# A helical minibinder against a glutaredoxin-like protein

The binder covers a short helix, neighbouring loops and part of a strand on its target, a glutaredoxin-like protein from leotiomyceta. The surface mixes hydrophobic side chains with charged ones.

Target sequence: MLQHSLRLTLFTHDTCSLCMDAKAVMSKVWDRRHFEYTEVNIKAPDQTKWKHLYEFDIPVVHVDRTATLASTQGQTTAAAAKLKHRFNEAELEKAMDEVEKA

Starting binder, 78 residues: SRREALEDLLRRLQEAYDRLRDRLPADRARRYRKKIDYFRVSVGELFEGGEDPAELDDYIAFGRYVLREMEKDLRRVA

Predicted complex (target, then binder):
């Protein structure tokens, strides 16, 4: 059974134009190196913490080791390595490499 | 302790806000005020509850993130 070593979490909402660019970058990197992908809609009623933290910073991507997520019941935290606003494939891959190395 | 770290963050966030509030655009200052108010209420609720260590650590990271962003602004207005 294949297990991904990283989970990337995209913080977004439904009217975020830069989030489309972020998704495109993540899709291109995924084609070369797989990761677990998930999204958080920061406007969802149960995401109040992320809304307050990131509502003016989206898109935000957390890069987590899947092993680390087990210690927080599968939940990413504010301590995660992150990229904000605009980033390209090289920047995303660099962040992924840094987290895997740690 | 985790409680002491959160109490320190509450003080440092308020101090940073007081130094920035009249030197930032009003909208940017208001955004920081909203984050600090949310943080203060949430931390207060944790202190009244069971103080789950994982939740305390997550809010420590929240406060540190906001403080780091405010400290960047303090360097810009200096």
């Amino acid at each position: 059974m294949l297990q991904h070593s990283l989970r990337l979490t995209l913080f977004t909402h439904d009217t975020c134009s830069l989030c489309m660019d972020a998704k495109a970058v993540m899709s291109k990197v995924w084609d070369r190196r797989h990761f677990e992908y998930t999204e958080v809609n920061i406007k969802a009623p149960d995401q109040t913490k992320w809304k307050h933290l990131y509502e003016f910073d989206i898109p935000v991507v957390h890069v987590d080791r899947t092993a680390t997520l087990a210690s927080t019941q599968g939940q990413t935290t504010a301590a995660a390595a992150k990229l904000k606003h605009r980033f390209n494939e090289a920047e995303l891959e660099k962040a992924m490499d840094e987290v895997e190395k740690a | 302790s985790r409680r002491e770290a959160l109490e320190d963050l509450l003080r440092r966030l308020q101090e940073a806000y007081d130094r920035l509030r009249d030197r930032l655009p009003a909208d940017r200052a208001r955004r920081y005020r909203k984050k600090i108010d949310y943080f203060r209420v949430s931390v207060g609720e944790l202190f009244e509850g069971g103080e789950d260590p994982a939740e305390l650590d997550d809010y420590i990271a929240f406060g540190r993130y906001v403080l780091r962003e405010m400290e960047k602004d303090l360097r810009r207005v200096a």

On the target, the helix presents Lys49, His52, Leu53 and Tyr54, then runs into a loop carrying Glu55, Phe56 and Asp57. Another loop supplies Thr77, Ala78 and Ala79, and the strand adds Lys82 and Lys84. The binder lays its second and third helices across this patch.

All structures and binding outcomes here are computed, and none is measured. Each round makes one or more swaps in the parent, the best design so far, and is compared with it.

## Helix 3 and the loop before it

Round 1 combines K34Q, Y59M, A61F and F62M. Binder Lys34 grazes target His52, while Tyr59 rests on target Lys49, Ala61 on target Ala78 and Ala79, and Phe62 on target Lys49 and Leu53. The set is predicted to be severely harmful, and the parent stays. No reliable pose emerges. Phenylalanine may be too large for the space at position 61, though its effect is not isolated.

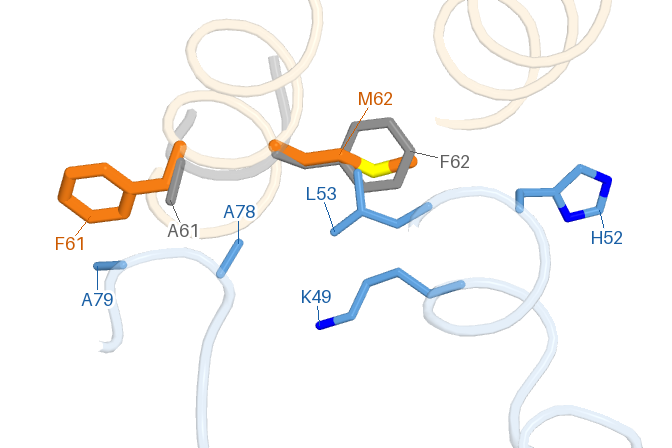
F62M and A61F near target Lys49, Leu53, Ala78 and Ala79, with old side chains in gray, new ones in orange and target residues in blue. In every panel, a dashed line is a polar contact in that particular model; only those that persist from model to model count as bonds in the text.

Round 2 makes G49A in a binder loop, where the glycine has no lasting contact with the target. The swap is predicted to be neutral and is not kept. Alanine makes no lasting contact either, which probably explains the indifference.

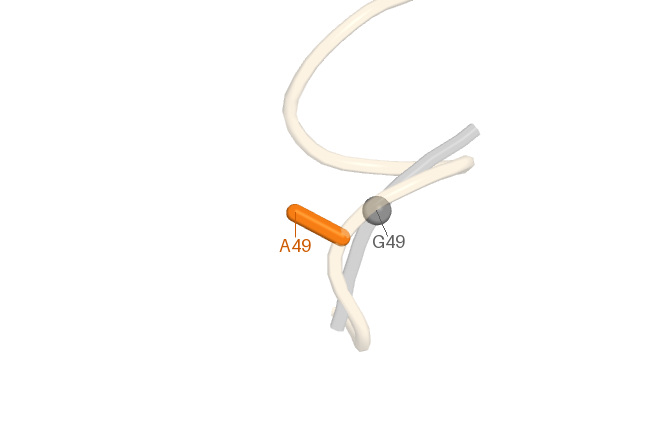
G49A in the binder, with no target residue close enough to draw.

Round 3 brings R31M, D58E, F62V and Y65L. Binder Arg31 lies against target Phe56, and Phe62 against target Lys49 and Leu53. Binder Asp58 forms a salt bridge with target Lys49, touches Thr77 and hydrogen-bonds to the Ala78 backbone. Binder Tyr65 covers target Leu53, Tyr54 and Lys82 and hydrogen-bonds to Asp57 and Lys84.

The variant comes out far behind in the prediction. Met31 and Glu58 preserve the old contacts, but Val62 trades target Lys49 for Ala78, and Leu65 retains only target Leu53. Shrinking both aromatic residues and losing the tyrosine's hydrogen bonds is a plausible cause.

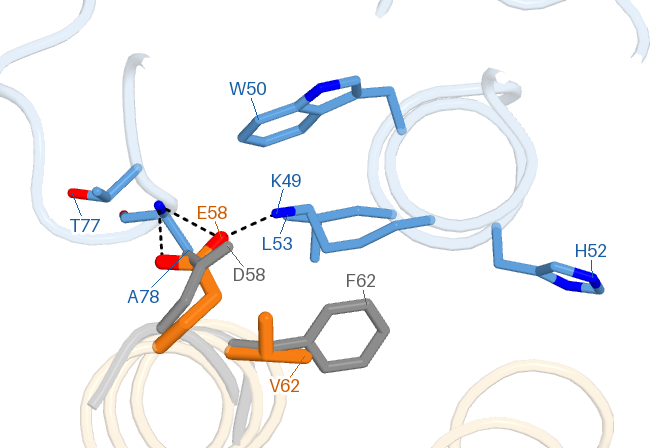
D58E and F62V beside target Lys49, Leu53, Thr77 and Ala78.

Round 4 makes E69D alone, at a binder glutamate that pairs with target Lys84. This is predicted to be beneficial, and the variant becomes the parent. The shorter Asp69 lacks that salt bridge in this model and sits near the like charge of target Asp57. Binder Lys35 also loses its hydrogen bond to the backbone of target Leu53. These contacts do not explain the gain.

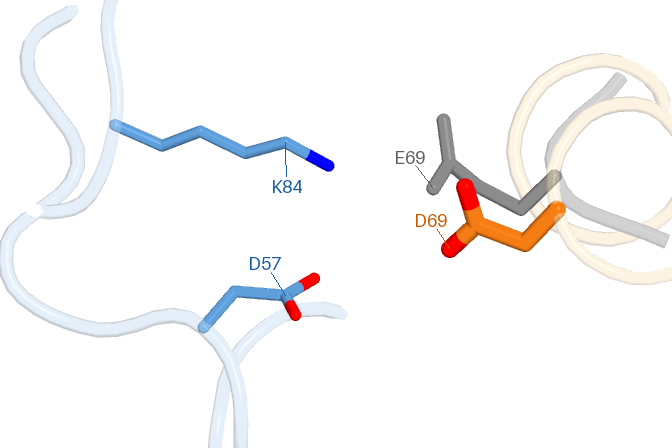
E69D with target Asp57 and Lys84.

## Around target Lys49 and Ala78

Round 5 tries K34R, D58E, Y59W and F62L. Binder Lys34 brushes target His52 and Glu55. Binder Asp58, Tyr59 and Phe62 all meet target Lys49, with the aspartate also reaching Thr77 and Ala78 and the phenylalanine reaching Leu53. Together the swaps are predicted to be strongly deleterious, and they are dropped.

Arg34 skims target Phe56, Glu58 and Trp59 keep the old partners, and Leu62 adds target Ala78. Binder Asp69 gains a salt bridge to target Lys84, while Lys35 leaves target His52. Little here accounts for so large a setback.

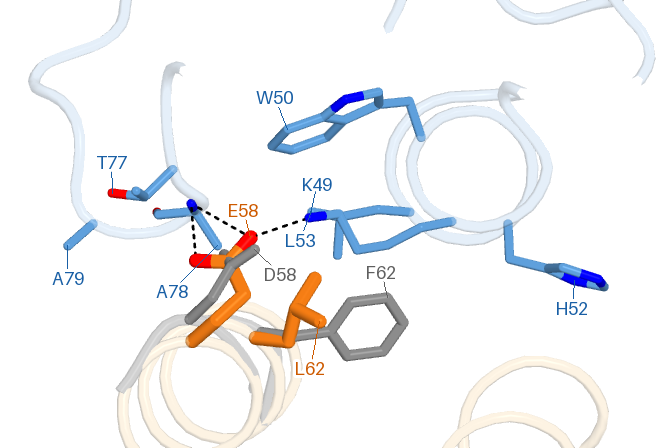
D58E and F62L among target Lys49, His52, Leu53, Thr77 and Ala78.

Round 6 pairs D58E with F62M. Binder Asp58 links target Lys49 to the Thr77–Ala78 loop, and Phe62 lies over target Lys49 and Leu53. The pair comes out ahead in the prediction, and both swaps are carried forward.

Glu58 keeps the salt bridge and backbone hydrogen bond while lying along target Lys49, Thr77 and Ala78. Met62 touches target Lys49, Leu53 and Ala78. On helix 2, binder Lys34 settles onto target Phe56, and Lys35 exchanges target His52 for the Leu53 backbone and a salt bridge with Asp57. Binder Tyr59 loses target Lys49.

A longer acid and a flexible hydrophobic chain may let both helices seat better, though neither swap can take the credit alone. Each has already appeared in a losing set, so a poor combination does not condemn all its members.

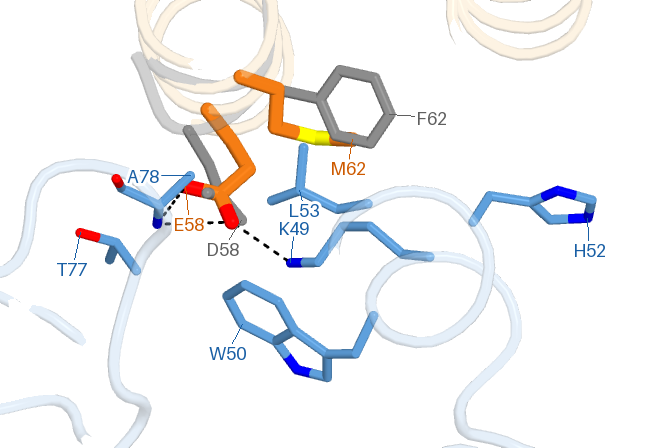
D58E and F62M against target Lys49, Leu53, Thr77 and Ala78.

Round 7 introduces E58W and V66M. Binder Glu58 holds target Lys49 and the Ala78 backbone, whereas Val66 only skims target Leu53. The result is predicted to be harmful, and the parent stands. Trp58 lies against target Lys49, Trp50 and Thr77 without the acid's polar bonds, and Met66 remains marginal. Binder Glu55 and Tyr59 pick up target Lys49, but Met62 loses target Lys49 and Ala78, and Ala61 loses target Ala79. The bulky ring probably unsettles its neighbours.

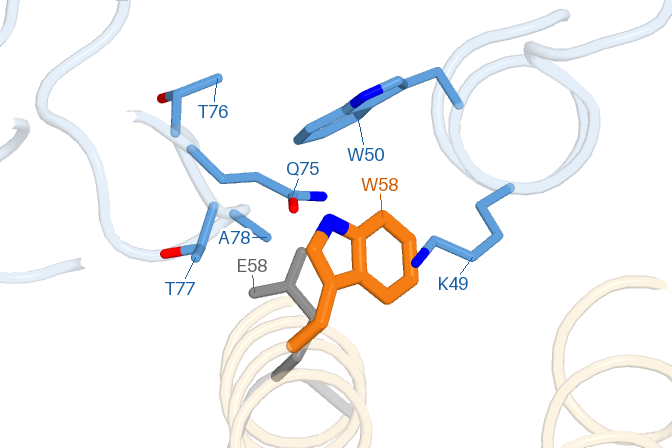
E58W beside target Lys49, Trp50, Thr77 and Ala78.

## Around target Asp57 and the strand lysines

Round 8 combines K34A, E58K, A61V and Y65D. Binder Lys34 now pairs with target Glu55, and Glu58 with target Lys49. Ala61 faces target Ala78 and Ala79, and Tyr65 reaches from target Leu53 to the strand. This variant falls far behind in the prediction, with no dependable pose. One likely liability is the charge reversal at 58, which would point a lysine at target Lys49.

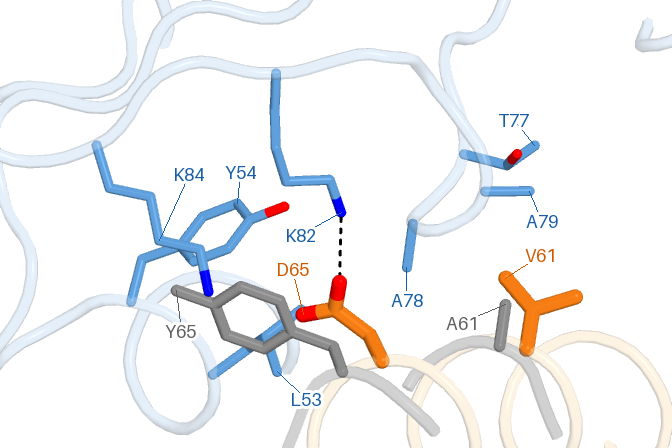
Y65D and A61V with target Leu53, Ala78, Ala79, Lys82 and Lys84.

Round 9 tests Y65I by itself. The binder tyrosine contacts target Leu53, Tyr54 and Lys82 and hydrogen-bonds to Asp57 and Lys84. The swap is predicted to be deleterious and is discarded. Ile65 touches only target Leu53 and Ala78, while binder Lys34 slips off target Phe56 and Met62 off target Leu53. A short, purely hydrophobic side chain apparently cannot serve the charged edge of this site.

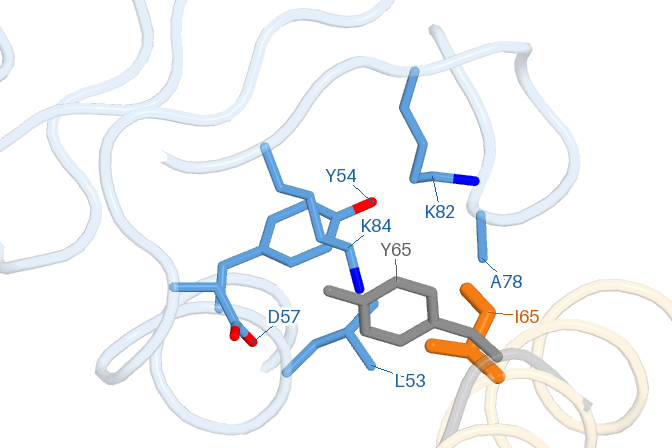
Y65I near target Leu53, Tyr54, Asp57, Lys82 and Lys84.

Round 10 makes K35R, where the binder lysine bonds to the backbone of target Leu53 and pairs with Asp57. The change is predicted to be harmless but no improvement, so lysine stays. Arg35 keeps the salt bridge without the backbone bond, suggesting that the positive charge is the more important feature.

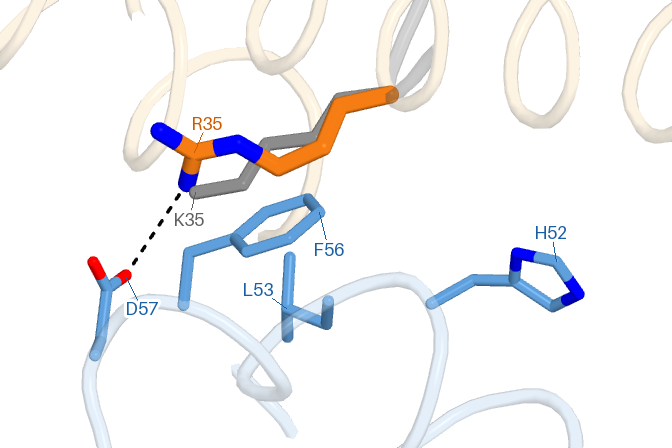
K35R with target His52, Leu53, Phe56 and Asp57.

Round 11 applies E58T, A61V, Y65R and D69P along helix 3. Binder Glu58 and Ala61 sit against the target's Ala78 loop. Tyr65 and Asp69 both engage target Lys84, the aspartate through a salt bridge in this parent. The set is predicted to be very harmful and is rejected. The binder cannot be placed with confidence. Proline may break the helix, and arginine may be repelled by the target's strand lysines.

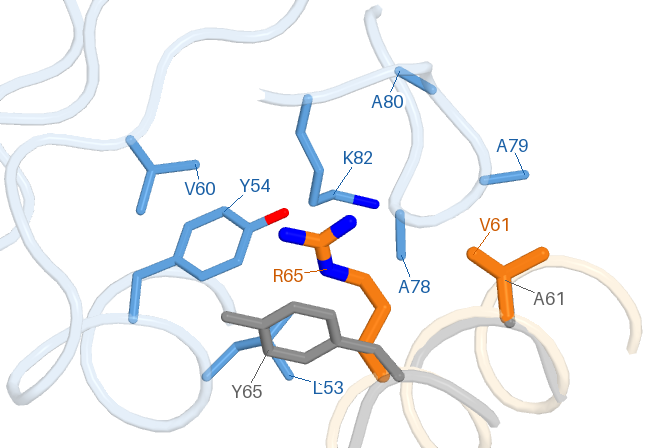
Y65R and A61V laid onto the parent's pose, near target Leu53, Tyr54, Ala78, Ala79 and Lys82.

## Helix 2 and the target's Glu55–Phe56 loop

Round 12 makes K34T. Binder Lys34 pairs with target Glu55 and leans on Phe56, although it also lies near the like charge of target Lys51. Threonine comes out behind in the prediction and is not adopted. It merely grazes target His52. Lysine likely suits this spot because its long hydrocarbon stem can rest on the ring while its charged tip reaches the acid.

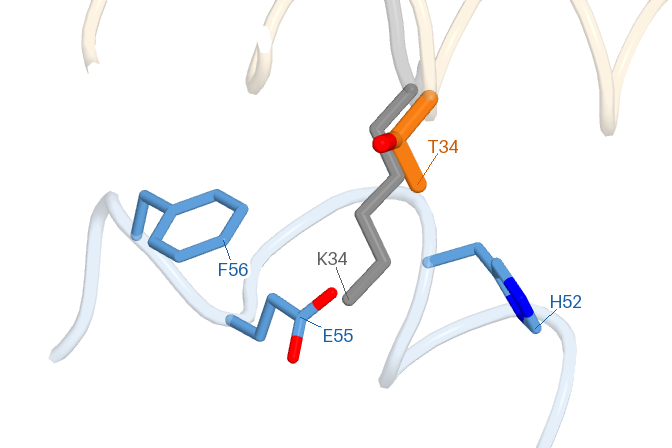
K34T beside target His52, Glu55 and Phe56.

Round 13 couples K34R, at that same lysine, with M62L, where the binder methionine touches target Lys49, Leu53 and Ala78. The pair is predicted to be deleterious, leaving the parent in place. Arg34 keeps target Phe56 but misses Glu55, and Leu62 gives up target Ala78. Either loss could matter, and preserving charge and hydrophobicity does not appear to be enough.

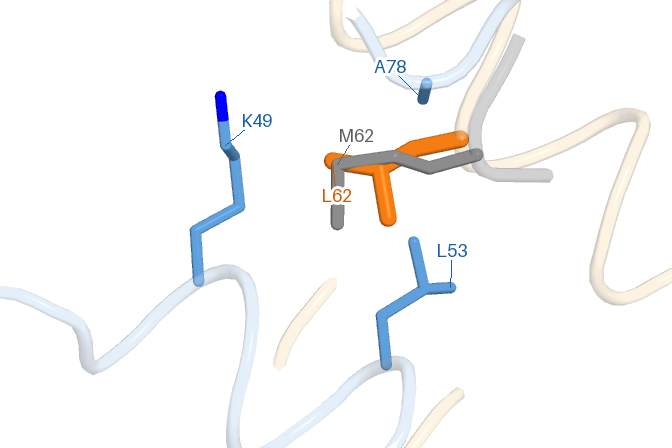
M62L against target Lys49, Leu53 and Ala78.

## Across both binding helices

Round 14 brings K35H, Y38L, E58L and D69Y. Binder Lys35, Glu58 and Asp69 form salt bridges with target Asp57, Lys49 and Lys84 respectively, and Tyr38 rests on target Thr48, Lys49 and His52. In the prediction, the variant comes out far behind the parent. It has no trustworthy pose, perhaps because so much charge pairing is removed at once.

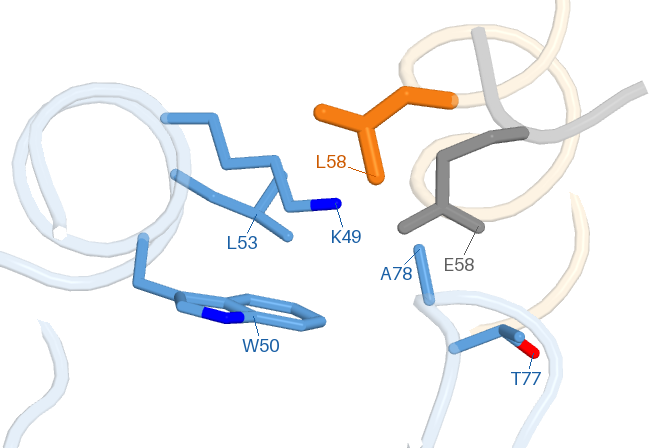
E58L near target Lys49, Trp50, Thr77 and Ala78.

Round 15 combines K35R, G49E, E58M and M62I. Binder Lys35 pairs with target Asp57, binder Gly49 has no steady partner, and Glu58 and Met62 share target Lys49 and Ala78. These swaps are predicted to be highly deleterious and are set aside. No convincing complex forms in the model. Since K35R alone is neutral and binder position 49 lies off the interface, suspicion falls on the missing acid at 58 and the branched side chain at 62.

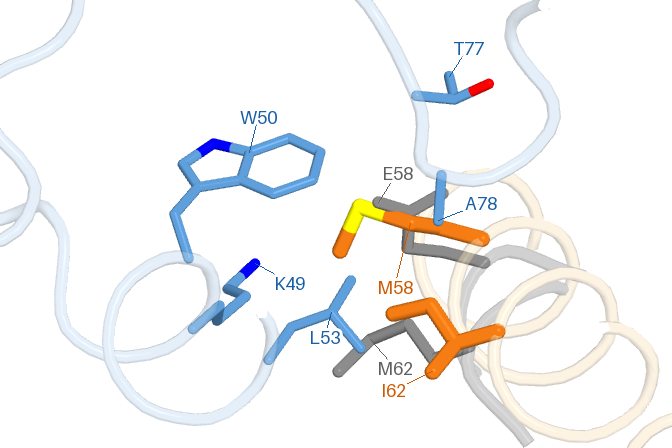
E58M and M62I with target Lys49, Leu53, Thr77 and Ala78.

Round 16 tries S42K, A61D, M62L and K72E. Binder Ser42 and Lys72 have no regular target contact, while Ala61 meets target Ala78 and Ala79, and Met62 meets target Lys49, Leu53 and Ala78. The combination is predicted to be severely harmful, and the parent is retained. Its placement is uncertain, but pressing a charged aspartate against the target's alanines would plausibly be costly.

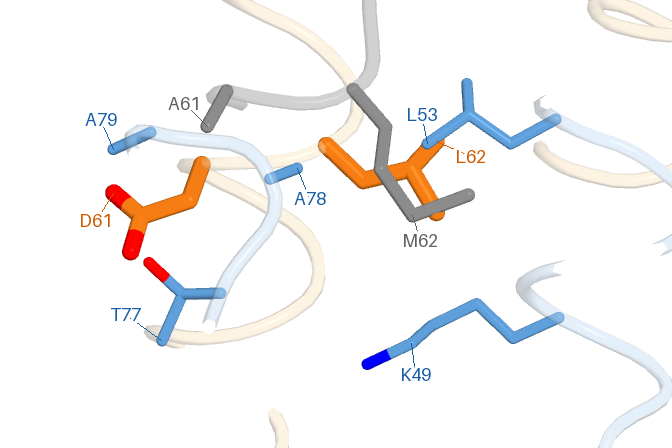
M62L and A61D near target Lys49, Leu53, Ala78 and Ala79.

Round 17 makes K34Q, K35F, E58G and A61F. The binder lysines pair with target Glu55 and Asp57, Glu58 pairs with target Lys49, and Ala61 fits against the target's Ala78 loop. The variant lands far behind in the prediction and is dropped. With no credible pose, the cause is conjecture: lost salt bridges, a helix-loosening glycine and crowding at 61 could all contribute.

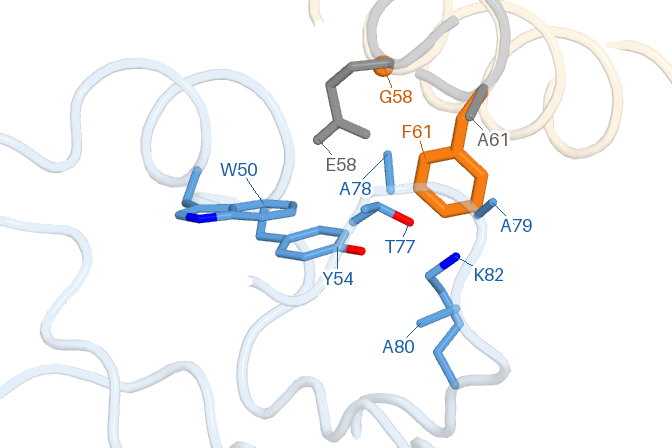
E58G and A61F laid onto the parent's pose, near target Trp50, Thr77, Ala78 and Ala79.

Round 18 combines P25S, A26P, R31Q and Y65D. Binder Pro25 and Ala26 lie off the interface, where a loop enters helix 2. Arg31 rests on target Phe56, and Tyr65 contacts target Leu53, Tyr54, Asp57, Lys82 and Lys84. The set is predicted to be helpful, and all its swaps are kept.

Ser25 and Pro26 make no steady contact, and Gln31 still lies on target Phe56. Asp65 rests against target Lys82 and forms salt bridges with it and Lys84. Meanwhile binder Met62 loses target Leu53, and binder Arg68 comes near the like charge of target Lys82. Pairing with the strand lysines may repay the loss of the ring in a way isoleucine cannot. Y65D is never tested alone, however, and it also belongs to the losing set of round 8.

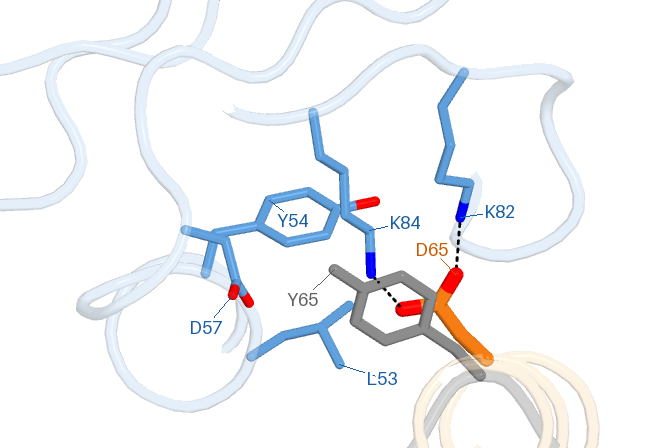
Y65D with target Leu53, Tyr54, Asp57, Lys82 and Lys84.

## The whole interface

The best design is the round 18 variant, which carries P25S, A26P, R31Q, D58E, F62M, Y65D and E69D. It comes out far ahead of the start in the prediction. Its interface is modelled with confidence and includes a salt bridge from binder Arg28 to target Asp57.

Final binder: SRREALEDLLRRLQEAYDRLRDRLSPDRARQYRKKIDYFRVSVGELFEGGEDPAELDEYIAMGRDVLRDMEKDLRRVA

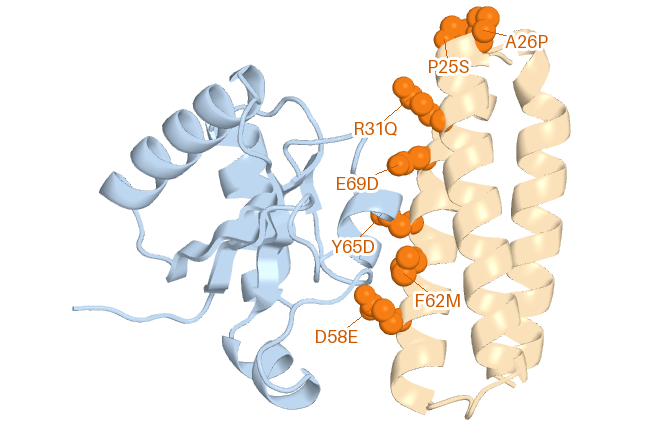
The final complex, with the target in pale blue, the binder in pale orange and side chains that differ from the start as orange spheres.

The predictions favor a binder that matches the target's charges around a small hydrophobic centre. On helix 3, that means an acid at 58 for target Lys49 and the Ala78 backbone, with glutamate doing best in company with a flexible methionine at 62. Alanine at 61 fits the target's Ala78–Ala79 loop. Position 65 favors a side chain able to make polar bonds to the target's strand lysines, such as tyrosine or, in the best design, aspartate. At 69, aspartate is preferred to glutamate for reasons the contacts leave open.

On helix 2, the predictions favor lysine at 34 for target Glu55 and Phe56, and lysine or arginine at 35 for target Asp57. Binder Gln31 and Tyr38 cover target Phe56 and His52.

Single swaps argue against threonine at 34 and isoleucine at 65. Combined swaps, which assign blame less surely, argue against removing the acid at 58, adding bulk or charge at 61, branching the side chain at 62, and placing proline within helix 3.